Mutating a nanobody against an Ideonella monooxygenase

The target is an antibiotic biosynthesis monooxygenase from Ideonella sp., or possibly one domain of it. The site combines helices, beta strands and a loop, and the nanobody contacts it mainly through CDR3, with help from the framework. Nothing here is measured: all structures and outcomes come from structure prediction.

Target: MTPALEDVATTFPDDLAKAVFRVDKFIVPGPSLPAFFAKMHEIQQVVRQMPGCRRDLLLQQSGGAGEFNVVRIIEWASTEAVESAIATMQRRFKEEGFDPTAFFVQHLGAKTDFGLYRVA

Starting nanobody: QVQLVETGGGLVQAGGSLRLSCAASGNISGIGTMGWFRQAPGKQRELVAAITRGGSTDYADSVKGRFTISRDNTKGSVYLQMNSLKPEDTAVYYCAAWDLYSIYNIPGYWGRGTQVTVSS

Numbering runs sequentially along each chain, without an antibody scheme. Every mutation is in the binder's CDR3 and is made on the running best, initially the starting design.

1. When you put Y to D at position 101 into the binder, predicted affinity falls. The tyrosine rests against the target's I86 and L116, while the aspartate variant has no reliable placement. A short, charged side chain is probably a poor cover for those greasy residues.

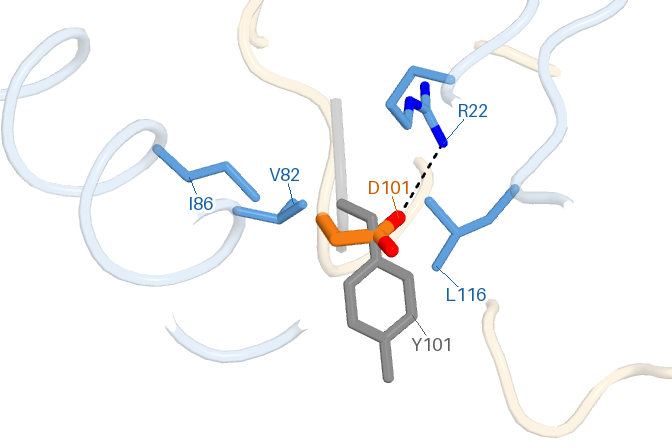
Y to D at position 101 near target R22, V82, I86 and L116, with the old side chain gray, the new one orange and target residues blue. These views use one predicted model apiece and draw its polar contacts as dashes; the description keeps to bonds found in a majority of the models.

2. So here's the deal with Y to F at position 104: it is predicted to bind worse. The tyrosine sits among the target's F26, M40, F104 and F114 and hydrogen bonds to target D24 and R72. With phenylalanine, the docking becomes uncertain. Only the hydroxyl is missing, so it likely helps seat a ring in this partly polar pocket.

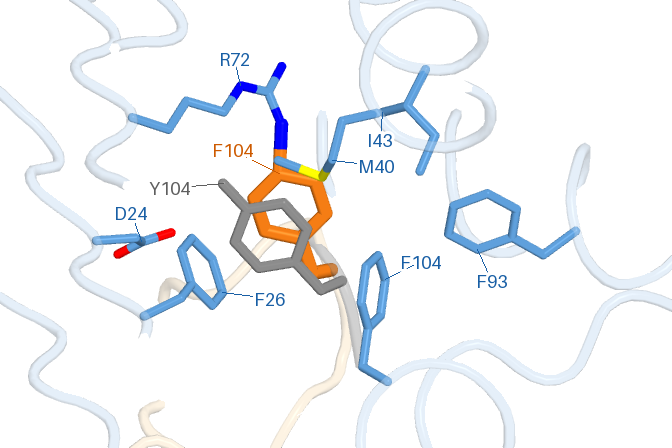
Y to F at position 104, with target D24, F26, M40 and R72.

3. Outcome of S to D at position 102, Y to W at 104 and I to P at 106 together: the modelled complex is strongly destabilized. Originally, the serine grazes the target, the tyrosine occupies the pocket and the isoleucine lies on target P100, F104 and F114. The variant finds no convincing position, and this trial cannot apportion the blame.

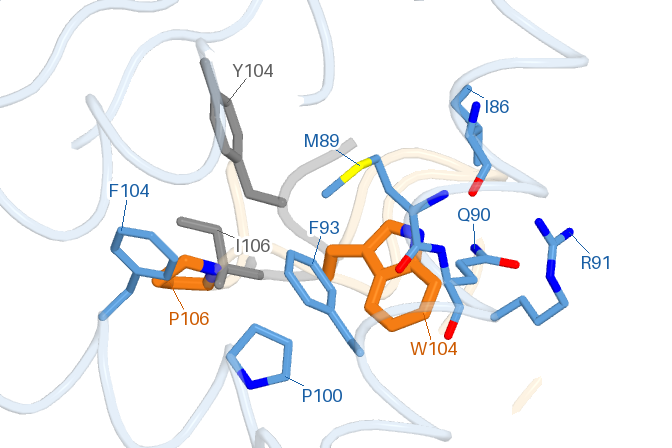
Y to W at position 104 and I to P at 106, overlaid on the earlier pose, with target M89, F93, P100 and F104.

4. With I to P at position 106 alone, predicted engagement is far worse than for the running best. The model again cannot place the binder with confidence. Proline restricts the backbone and has less reach than isoleucine, so it may distort the loop and uncover target F104 and F114. It could account for the previous result by itself.

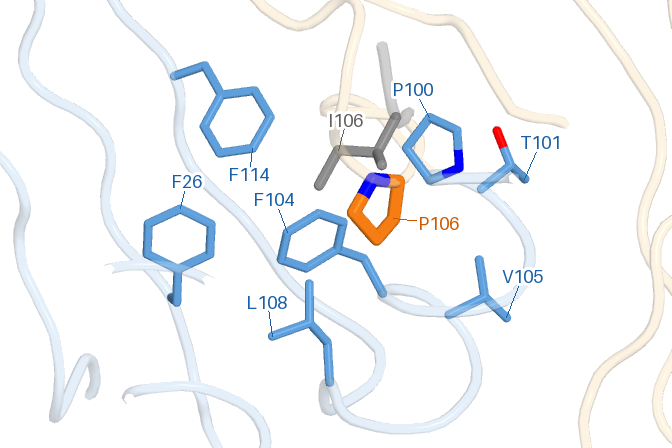
I to P at position 106, overlaid on the earlier pose, with target P100, F104 and F114.

5. According to the structural model, combining Y to F at position 101, P to E at 107 and Y to S at 109 sharply decreases binding. Binder Y101 starts on target I86 and L116, while the other two residues only brush the surface around target F114. No dependable pose remains, so the contacts cannot identify the cause.

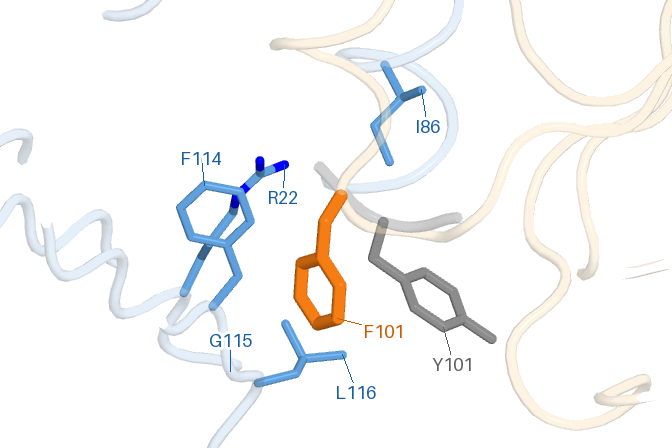
Y to F at position 101, with target R22, I86 and L116.

6. When you put Y to W at position 101 into the binder, predicted affinity roughly holds. Tryptophan keeps the contact with target L116 and trades I86 for V82 and E83. This patch seems to accept another large aromatic without rewarding the extra bulk, so the tyrosine stays.

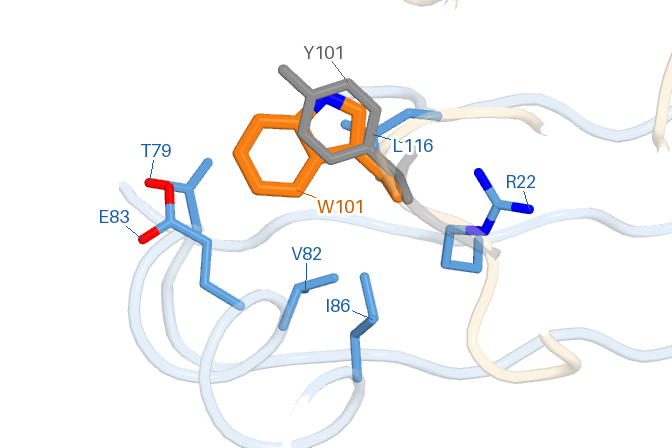
Y to W at position 101, with target V82, E83, I86 and L116.

7. Here's the deal with I to F at position 106: it is predicted to bind far better. Phenylalanine keeps isoleucine's contacts with target P100, F104 and F114 and reaches T101 and L108 as well. Binder P107 also settles against target T101. The ring probably fills this hydrophobic patch more completely, and the variant becomes the running best.

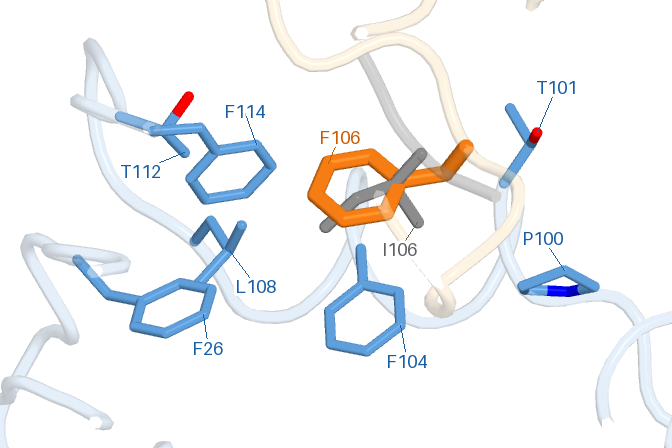
I to F at position 106, with target P100, T101, F104, L108 and F114.

8. Outcome of Y to K at position 104: a much less stable complex in the model. Tyrosine's pocket contacts give way to an unresolved pose. Lysine could in principle pair with target D24, but burying its charge among nonpolar residues and near target R72 is likely too costly.

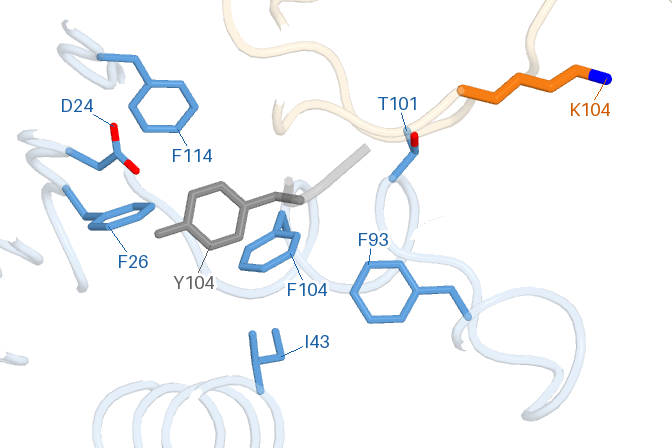
Y to K at position 104, overlaid on the earlier pose, with target D24, F26, F104 and F114.

9. With Y to F at position 109 in place, the target is predicted to be engaged worse than by the running best. In that design, the tyrosine hydrogen bonds to the backbone of target F114. Phenylalanine lacks the hydroxyl and makes no lasting contact, which suggests this spot needs a polar tip.

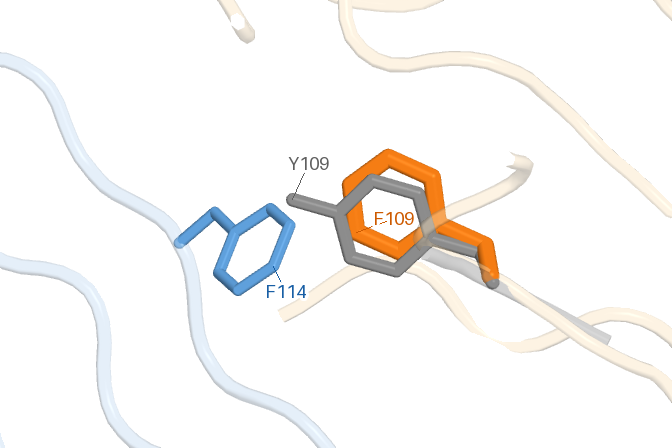
Y to F at position 109, with target F114.

10. According to the model, Y to V at position 104 greatly decreases binding. The tyrosine's packing and its bonds to target D24 and R72 go, and no trustworthy arrangement replaces them. Valine is hydrophobic, but probably too short to reach far into the pocket.

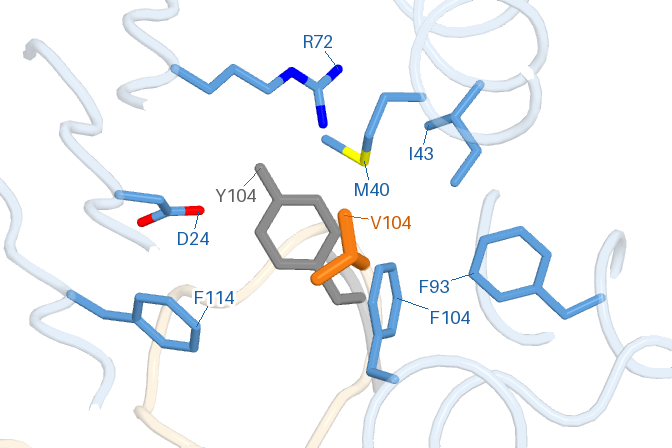
Y to V at position 104, with target D24, M40, R72 and F104.

11. Put Y to A at position 101 into the binder, and predicted affinity falls steeply. In the running best, the ring lies across target R22, V82 and L116, whereas alanine touches only L116. Since tryptophan is tolerated, broad coverage looks like this position's job.

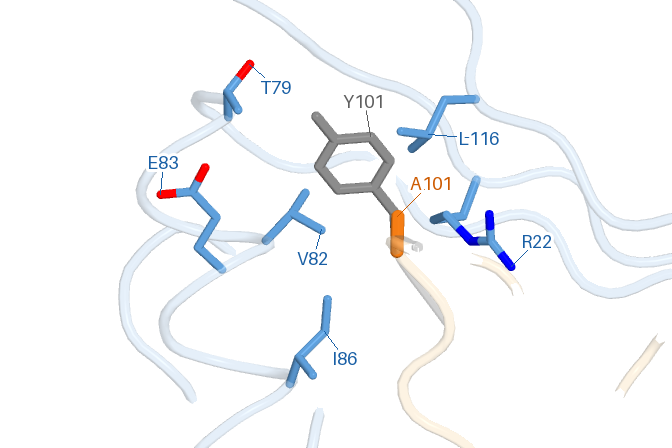
Y to A at position 101, with target R22, V82 and L116.

12. So here's the deal with S to D at position 102, N to D at 105 and Y to R at 109 together: the variant is predicted to bind better. Binder D102 leans on target F114, which serine only skims, and residue 105 moves from target Q90 to P100. Binder R109 swaps tyrosine's backbone hydrogen bond for a salt bridge with target D113. The whole pose shifts too. Binder R45, Y101 and F106 pick up target A110, E83 and V105 respectively, while binder I103 leaves target A85 and M89, and binder D99 leaves target F114. The salt bridge is a plausible contributor, but no mutation is isolated. All three carry forward.

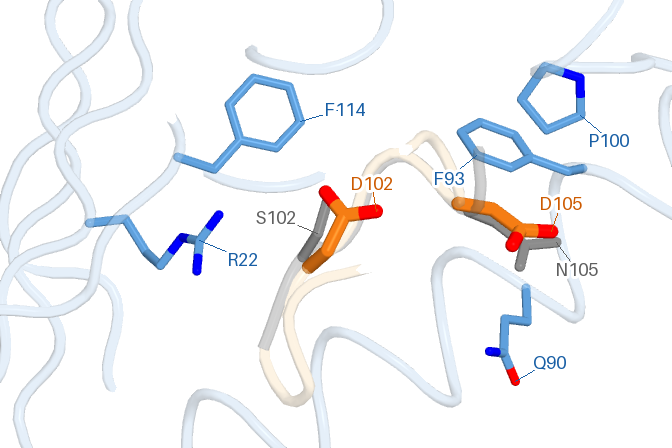
N to D at position 105 and S to D at 102, with target R22, Q90, P100 and F114.

13. Outcome of Y to G at position 104: severe destabilization of the predicted complex. Glycine offers nothing to replace tyrosine's packing or its bonds to target D24 and R72, and the binder's location becomes unclear. An empty pocket and a floppier loop could both contribute.

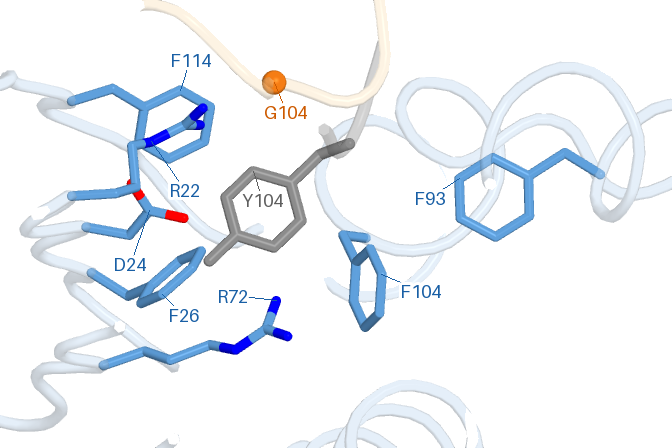
Y to G at position 104, with target D24, F26, R72 and F104.

14. With Y to L at position 104 in place, modelled engagement is better than for the running best. Leucine gives up the hydrogen bonds to target D24 and R72, keeps the packing on F26, M40, F104 and F114, and adds I43. The gain comes despite binder D102 now sitting near the like-charged target D24. So those hydrogen bonds are dispensable if the shape suits: leucine reaches farther than valine and may fit where a bare phenyl ring does not, although those variants were tested on earlier designs. This is the new running best.

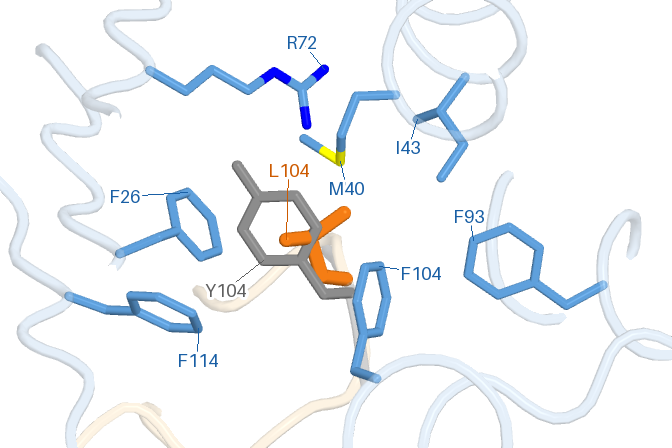
Y to L at position 104, with target F26, M40, I43, F104 and F114.

15. According to the structural model, D to A at position 99 decreases binding substantially. Aspartate forms a salt bridge with target R22, which alanine hardly reaches. The likely problem is losing an interaction and getting nothing in return.

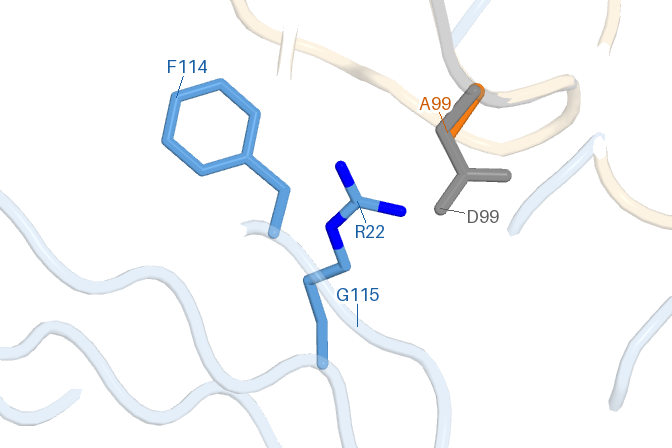
D to A at position 99, with target R22 and F114.

16. When you put Y to R at position 101 into the binder, expected affinity drops a long way. The tyrosine now spans target T79, V82, E83, I86 and L116, while the arginine variant has no settled pose. Even with target E83 nearby, a flexible, charged chain apparently cannot stand in for a broad ring.

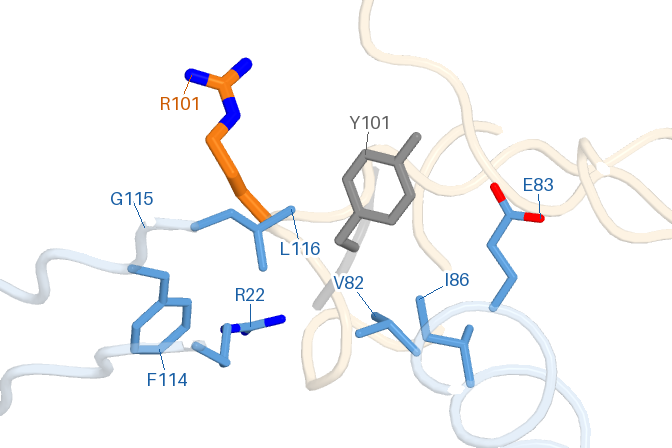
Y to R at position 101, with target R22, V82, E83, I86 and L116.

17. Here's the deal with D to N at position 99: it is predicted to bind much worse. Asparagine exchanges the salt bridge with target R22 for a hydrogen bond to the backbone of target F114. Binder D102 moves away from target D24, but binder L104 loses target I43. The new bond seems too little compensation.

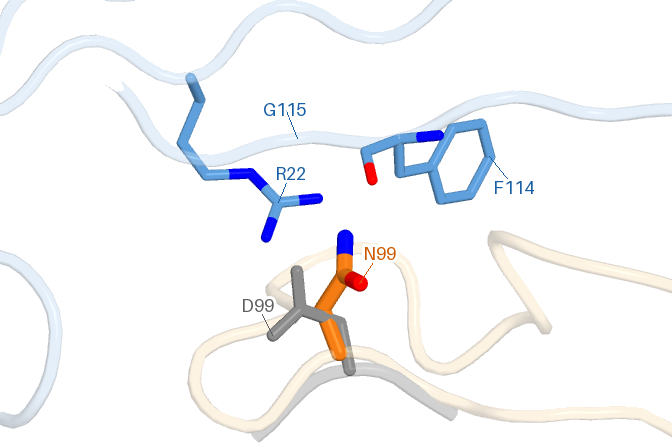
D to N at position 99, with target R22 and F114.

18. Outcome of R to K at position 109: the modelled complex is essentially unchanged in stability. Lysine keeps the salt bridge with target D113 but lacks the hydrogen bond that arginine now makes to target F114's backbone. The positive charge appears sufficient, and arginine stays.

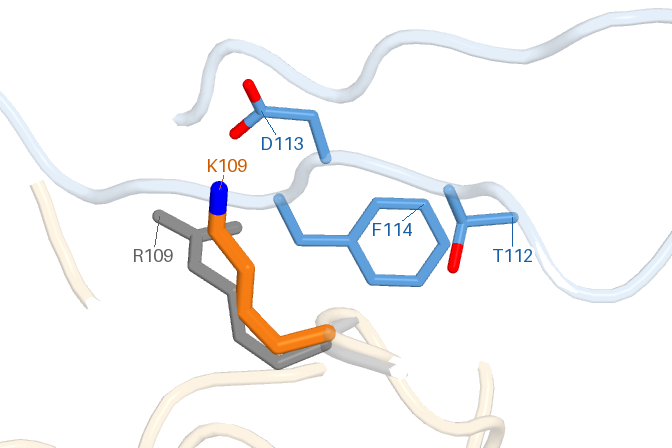
R to K at position 109, with target D113 and F114.

19. With D to I at position 99 in place, the target is predicted to be engaged better than by the running best. The salt bridge goes, but isoleucine nestles against target F114 and L116, and the backbones of binder I99 and L100 hydrogen bond to target R22. Unlike alanine or asparagine, isoleucine probably brings enough hydrophobic surface to repay the loss. The mutation is kept.

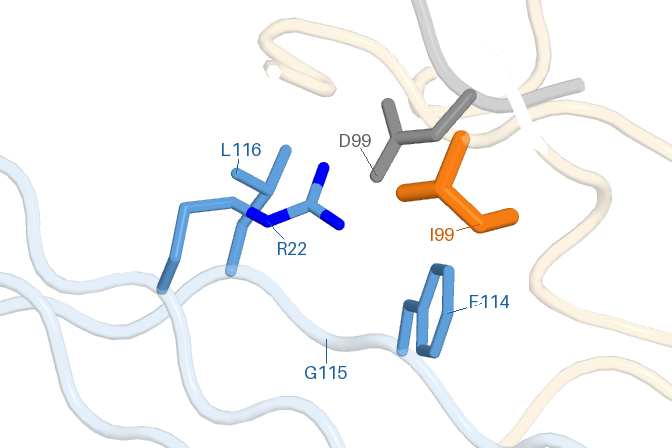
D to I at position 99, with target R22, F114 and L116.

That last variant is the overall best, with a confidently modelled interface and far better predicted binding than the start. Its mutated residues are I99, D102, L104, D105, F106 and R109.

Final nanobody: QVQLVETGGGLVQAGGSLRLSCAASGNISGIGTMGWFRQAPGKQRELVAAITRGGSTDYADSVKGRFTISRDNTKGSVYLQMNSLKPEDTAVYYCAAWILYDILDFPGRWGRGTQVTVSS

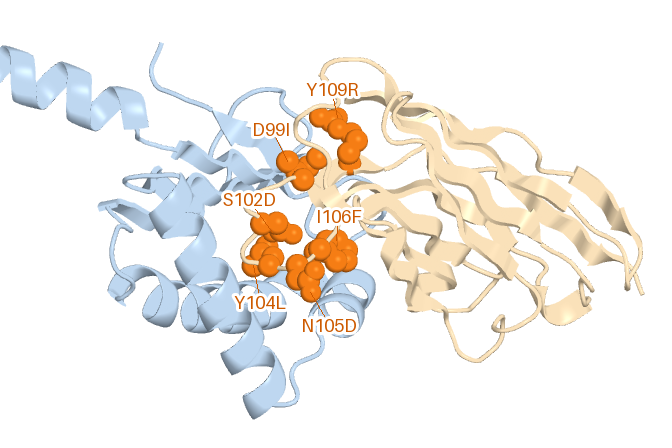
The final complex, with the target pale blue, the binder pale orange and side chains that differ from the start as orange spheres.

So what does this target want? The predictions favor a hydrophobic CDR3 core: leucine at binder position 104 in the pocket of target F26, M40, I43 and F104, phenylalanine at 106 against target F104, L108 and F114, and isoleucine at 99 on target F114 and L116. Position 101 does best with tyrosine or tryptophan over target V82 and L116.

Around that core, they favor arginine or lysine at binder position 109, facing target D113. In the final model, binder D102 forms a salt bridge with target R22, though neither it nor binder D105 is tested alone. Binder I103 and framework residues F37, Q44, R45, Y94 and W110 add contacts that no mutation probes.

On the binder, the predictions argue against small or charged residues at 101 and 104, phenylalanine at 104 or 109, proline at 106, and giving up the charge at 99 without gaining hydrophobic packing.